Student: The target is the phosphohistidine phosphatase SixA from a Chloroflexota bacterium.

Target sequence: MILYFFRHGDAEYQAGLSDHDRQLTPKGIFRTKNAAAVLKNLGIKPDYIFSSPRIRAKQTADILADTLGTSVEIRDELNFDFNLMLLHQLLKGKTTETKIMLVGHNPSMSEVVSQLTGTQIEMKKGGLARVDLITASSGMLVWLIAPKIFDAITKS

Starting binder: DDLIIIIEITSPDDDDDDDDKDEVVVVFVKLIEPSSKKLLKLILKAFNLTITETSSNGIRIIATV

Here is the predicted structure of the unmutated complex.
């Protein structure tokens, strides 16, 4: 089973809006489109794209979905309280052949990736970690890609 | 063959409120299948890098250009 952890892109702070309603900045949109283009060029098409209900995460997931050709499913498990047990809920009924993209938040995404892989890592906004599961609670870190890498690939 | 790539990139960081202009961008890629090998090629091209060293344990160090 392949897991793609994607931290939502750069998001604005705006007076009068709740945290739930914070949106991606123009930079967050642009960088997420760069990431999506690189992933499409690599032939990546997840079977599922799960997103936090937070608007900035949904916007990030929608950009990825539009390019990669996979629909978005909103999952409360990917909100701020995301953890290894909630990951197991998302994986329920899936097979070893399943490829899942997970769009969410820090610090929880970095913590779950670190727990799965035994490698202490920090995800950047608009960054991607690929984990190939070995067991339900352990996996191999295959990719850790910062958004500047996606930008550099698209610029070249 | 597992390849762990650490790329140090010195560039201005305008995403965070960090005033440090020296930024290390860590890239981790294991070469376990064709999409990972293609990703490595894209990264090497984008940063004008070549593979300059292979260790006996399969870890390669890529010089920054």
């Amino acid at each position: 089973m392949i897991l793609y952890f994607f931290r939502h892109g750069d998001a604005e702070y705006q007076a009068g809006l709740s945290d739930h309603d914070r949106q991606l900045t123009p930079k967050g949109i642009f960088r997420t489109k760069n990431a999506a283009a690189v992933l499409k060029n690599l032939g990546i098409k997840p079977d599922y794209i799960f997103s936090s209900p937070r608007i900035r995460a949904k916007q990030t997931a929608d950009i990825l979905a539009d390019t990669l050709g996979t629909s978005v499913e909103i999952r409360d498990e990917l909100n701020f309280d995301f953890n290894l047990m909630l990951l197991h809920q998302l994986l329920k009924g899936k097979t070893t052949e399943t490829k899942i993209m997970l769009v969410g938040h820090n610090p929880s995404m970095s913590e779950v990736v670190s727990q799965l892989t035994g490698t202490q890592i920090e995800m950047k906004k608009g960054g991607l970690a690929r984990v190939d599961l070995i067991t339900a609670s352990s996996g191999m870190l295959v990719w850790l890609i910062a958004p500047k890498i996606f930008d550099a690939i698209t610029k070249s | 063959d597992d390849l762990i790539i650490i790329i140090e990139i010195t560039s201005p960081d305008d995403d965070d409120d960090d005033d440090d202009k020296d930024e290390v961008v860590v890239v981790f890629v294991k070469l376990i299948e064709p999409s990972s090998k293609k990703l490595l090629k894209l990264i090497l091209k984008a940063f004008n890098l070549t593979i300059t060293e292979t260790s006996s344990n399969g870890i390669r160090i890529i010089a920054t250009v």

Tutor: Every structure and binding effect here is computed rather than measured.

Student: Is the predicted effect of E23W, V29Y and L39S on affinity positive, negative or null?

Tutor: Strongly negative, with no reliable pose. Binder L39, in the first helix, lies against target L42, W143 and I145. Serine probably covers that hydrophobic patch poorly, though either new aromatic on the second strand could also interfere.

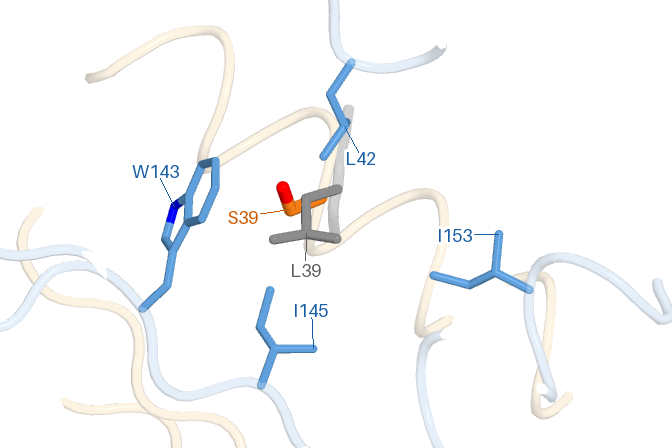
L39S beside target L42, W143 and I145, with the old side chain gray, the new one orange and target residues blue. In every panel, a dashed line is a polar contact in that particular model; only those that persist from model to model count as bonds in the text.

Student: Any predicted binding penalty from K30R?

Tutor: None; it's a bonus, and this becomes the baseline. Both side chains rest on target M140 and V142, while the binder's second strand pairs with V142 through backbone hydrogen bonding. Arginine adds a hydrogen bond to the target's L141 backbone, plausibly explaining the gain.

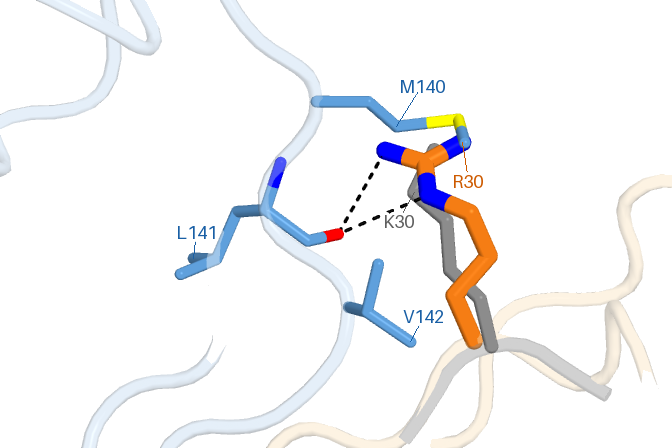
K30R beside target M140, L141 and V142.

Student: How does modelled binding shift, if at all, with D20W and I32L?

Tutor: Downward. In the loop after that strand, leucine keeps I32's contact with target V142 but loses M140. W20 merely grazes target A146, and one loop salt bridge replaces another. Either edit could be responsible.

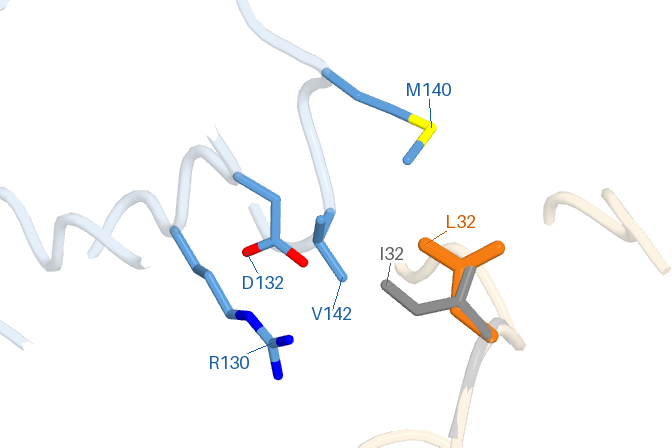
I32L near target M140 and V142.

Student: Are L42F and I43A positive, negative or null for predicted affinity?

Tutor: Strongly negative. On the binder's helix, F42 reaches more of the target, but K38 loses a hydrogen bond to target N41. Alanine also gives up I43's close fit against target I149. Crowding, a cavity or both may be at work.

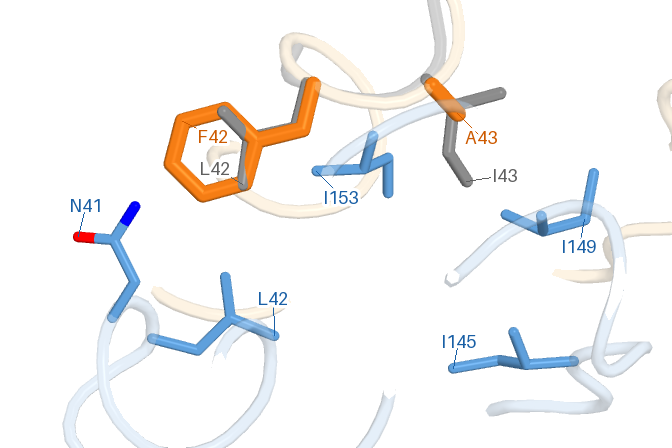
L42F and I43A near target N41, L42, I149 and I153.

Student: Does T50K carry a predicted penalty?

Tutor: None, and no bonus either, so the baseline stays. Neither residue at this loop position makes lasting contact with the target.

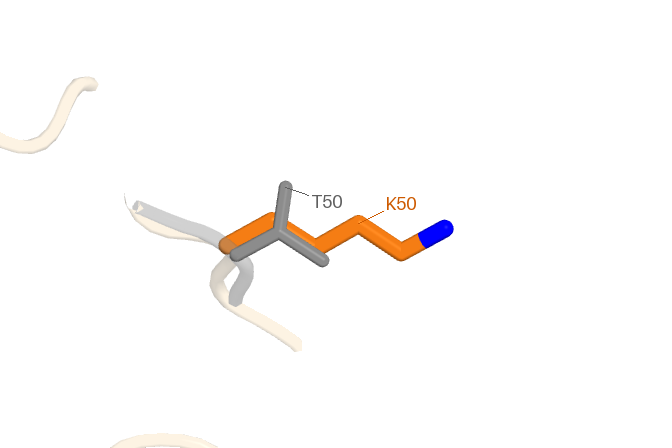
T50K, with no target residue close enough to draw.

Student: Which way does computed binding move with D15E, D16L, D18E and R30K?

Tutor: Downward. Lysine gives back the hydrogen bond to target L141, consistent with the earlier comparison. The binder's acidic loop also loses D18's salt bridge to target K27, so the cost may be shared.

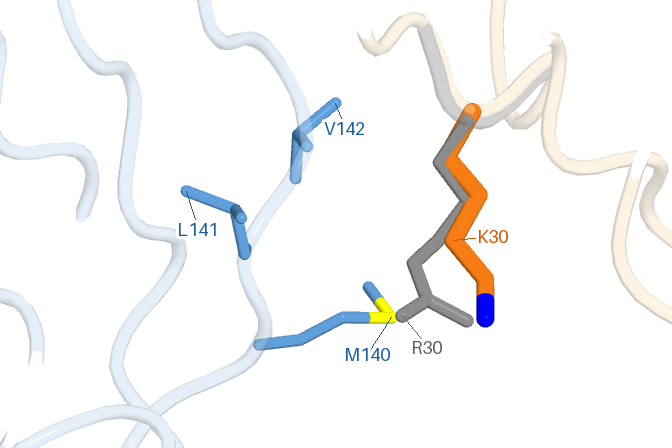
R30K beside target M140, L141 and V142.

Student: Positive, negative or null for modelled affinity: V25W, S36M, L42V and A46L?

Tutor: Strongly negative, and no dependable pose emerges. Methionine cannot reproduce S36's hydrogen bond to target W143, and valine shortens the side chain facing target I153. The larger residues may not fit where V25 meets target K148 and I149, or where A46 meets target A152 and I153.

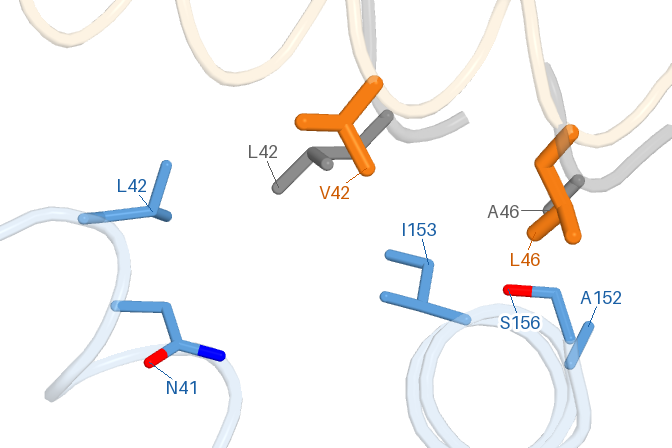
A46L and L42V near target A152 and I153.

Student: Any expected binding penalty from F28L, R30Y and I32A?

Tutor: Yes, a penalty. Binder positions 28 and 30 lose their backbone hydrogen bonds to target L144 and V142, and A32 loses contact. Side chains don't form those bonds, so I infer that the strand now sits differently.

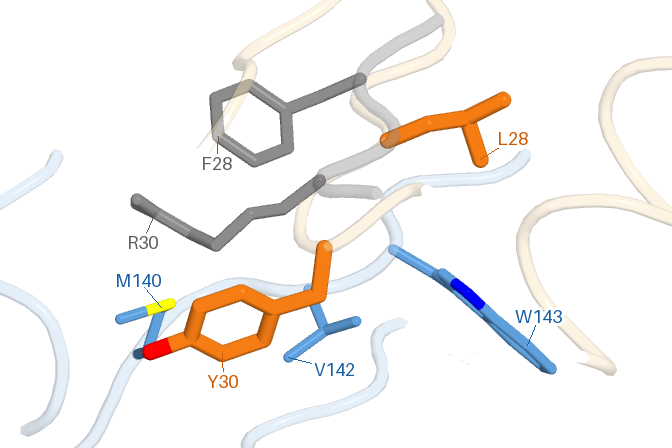
F28L and R30Y near target M140, V142 and W143, with the old binder laid onto the new pose.

Student: How does predicted binding shift with D19Y and I43G?

Tutor: Sharply downward. Glycine removes the side chain lying against target I149 and tends to destabilize helices, making it the likelier cause. However, Y19 also loses light contact with target K124 and K125, and binder D22's salt bridge to K124 disappears.

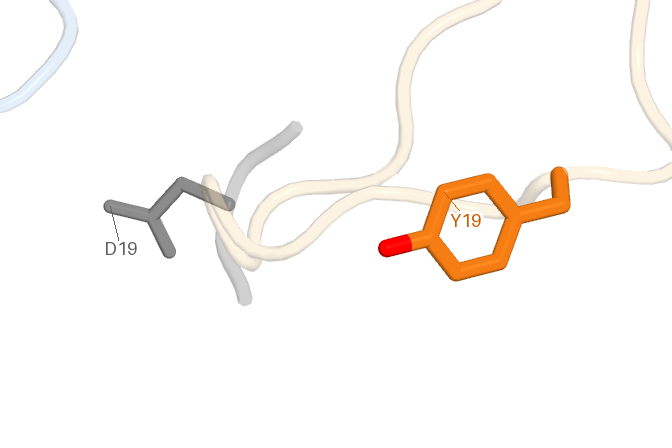
D19Y, with the old binder laid onto the new pose and no target residue close enough to draw.

Student: Is the computed effect of S11F and F28H positive, negative or null?

Tutor: Positive, and both enter the baseline. On the first strand, F11 settles against target K148, which serine only brushed. H28 keeps the backbone pairing with target L144 and hydrogen-bonds to the L141 backbone as R30 stops doing so. Either edit may help, despite a few lost contacts elsewhere.

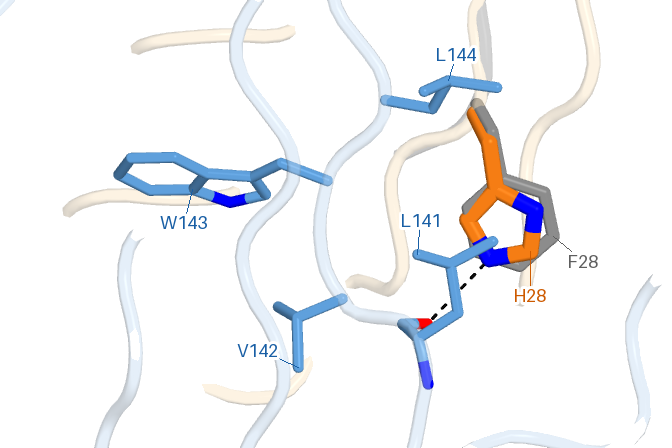
F28H beside target L141, V142 and L144.

Student: Is there a modelled penalty for F11M, D17G, R30I and L42Y?

Tutor: Yes. M11 and I30 preserve their predecessors' contacts, while G17 loses only glancing ones. Y42 spreads onto target N41 and L42, and binder K38 loses a hydrogen bond to N41, as it did alongside F42. An aromatic here may displace that lysine, though neither variant isolates it.

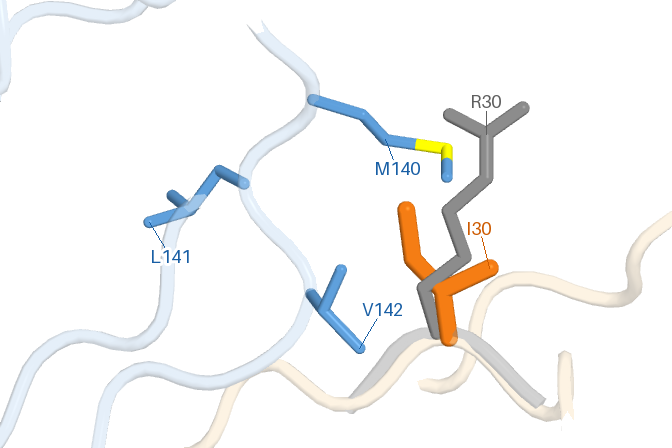
R30I beside target M140, L141 and V142.

Student: Does predicted binding shift with I9T, R30S and L42E?

Tutor: It falls steeply, and the pose moves. S30 loses contact, and binder V26 replaces H28 in pairing with target L144, suggesting a slipped strand. E42 puts a charge against the target's hydrophobic I153, while T9 loses a faint contact with target I149.

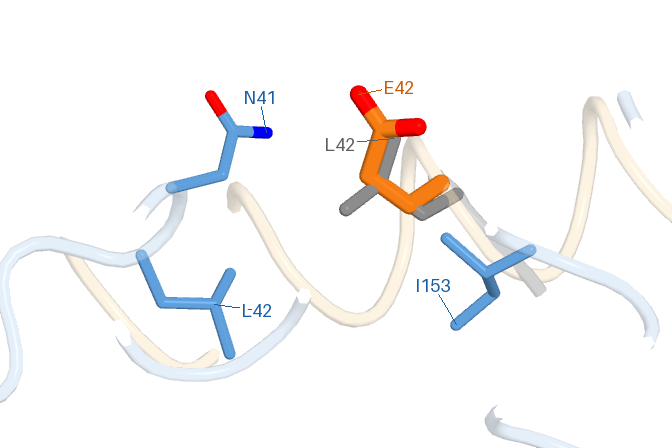
L42E near target N41, L42 and I153.

Student: Is I43E alone positive, negative or null for predicted affinity?

Tutor: Strongly negative, leaving no trustworthy pose. Isoleucine lies against target I149, and burying a carboxylate in that nonpolar setting is probably costly.

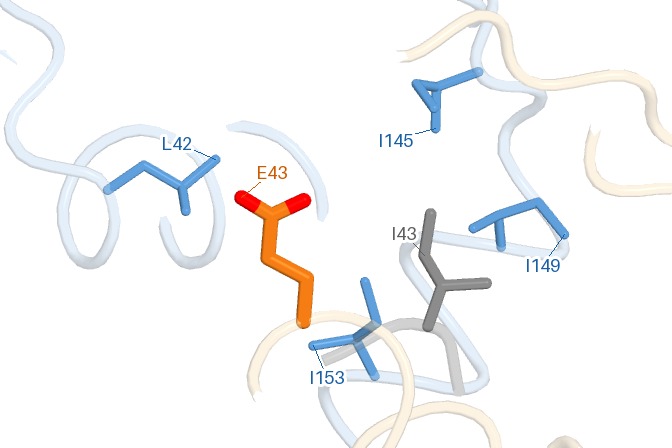
I43E near target I145, I149 and I153, with the variant laid onto the earlier design's pose.

Student: Any computed penalty from E33D, I43V and G58I?

Tutor: None; it's a bonus, and all three carry forward. D33 keeps the loop's salt bridge to target R130, and binder D18 regains one to target K27. V43 only skims target I149 and I153, and I58, on the third strand, makes no lasting target contact. These contacts don't clearly explain the gain, but valine is tolerated here.

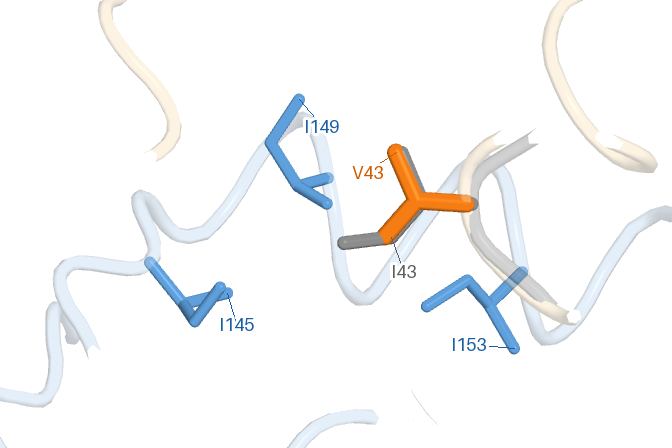
I43V near target I145, I149 and I153.

Student: How does modelled binding shift with D13P, V29I, S35A and E53P?

Tutor: Upward, giving a new baseline. I29 reaches target I145, and A35, in the helix, rests on target W143, where their predecessors made only slight contact. Better hydrophobic packing may outweigh D18's lost salt bridges. The prolines make no steady target contact but could stiffen their loops.

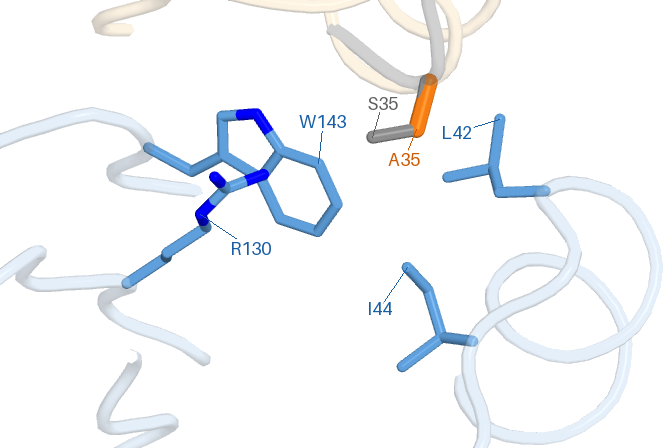
S35A near target L42, I44 and W143.

Student: Are I29S, A35L and S36D positive, negative or null for expected affinity?

Tutor: Strongly negative. L35 adds contact with target L42, and D36 adds a salt bridge to target R130. But S29 lets go of target I145, the pose moves, and binder E23 loses its bridges to target K124 and K148. The additions apparently cannot offset the disturbed fit.

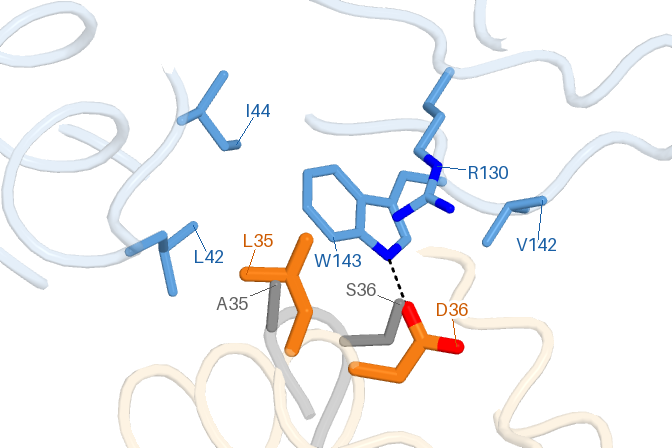
A35L and S36D near target L42, R130 and W143.

Student: Any predicted penalty from F11Y, V27S, R30H and A46L?

Tutor: Yes, a large one, with no credible pose. Serine removes V27's nonpolar surface against target I149, and leucine may again crowd target A152 and I153. The edits facing target K148 and V142, at positions 11 and 30, could also contribute.

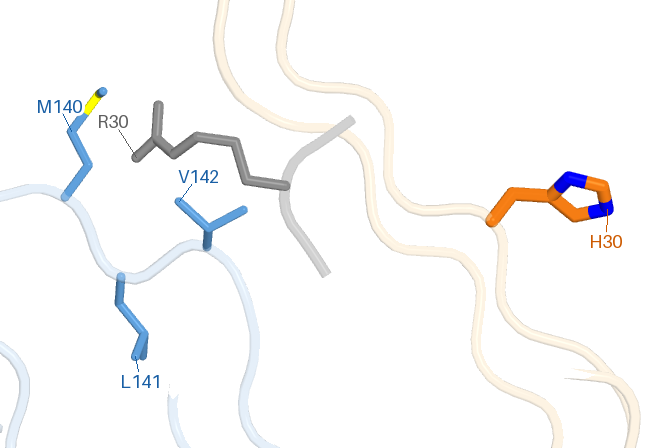
R30H near target M140, L141 and V142, with the variant laid onto the earlier design's pose.

Student: Which design is best overall?

Tutor: The baseline that adds D13P, V29I, S35A and E53P to the earlier retained edits. It is predicted to bind far better than the start, with a confidently modelled interface.

Final binder: DDLIIIIEITFPPDDDDDDDKDEVVVVHIRLIDPASKKLLKLVLKAFNLTITPTSSNIIRIIATV

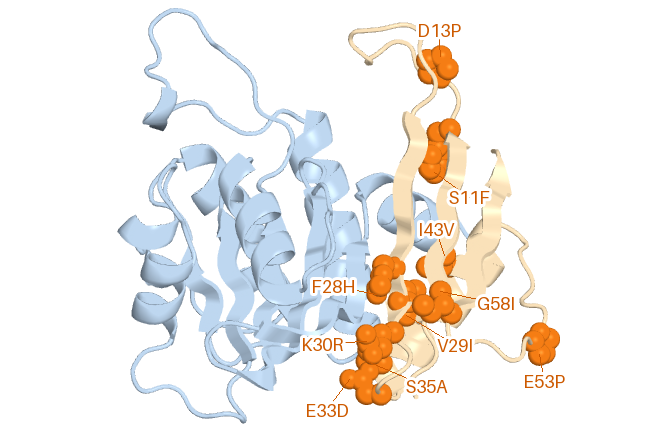
The final complex, with the target pale blue, the binder pale orange and side chains that differ from the start as orange spheres.

Student: What does this target want from a binder?

Tutor: The predictions favor a strand that pairs with target V142 and L144 through binder positions 30 and 28. Arginine suits 30, lying over target M140 and V142, and histidine at 28 can bond to the target's L141 backbone.

They also favor nonpolar cover for target W143, I145, I149, A152 and I153. That comes from binder V25, V27 and I29 on the strand, and A35, L39, L42, A46 and F47 on the helix, with valine or isoleucine at 43. Nearby, binder F11 rests on target K148, and I32 on target V142.

Polar contacts complete the interface: binder S36 to target W143, K38 to target N41, and acids at 23 and 33 to target K124, K148 and R130.

The clearest thing to avoid is glutamate at binder position 43. Evidence from combined edits also argues against alanine or glycine there, aromatics at 42, leucine at 46, and serine at 27, 29, 30 or 39.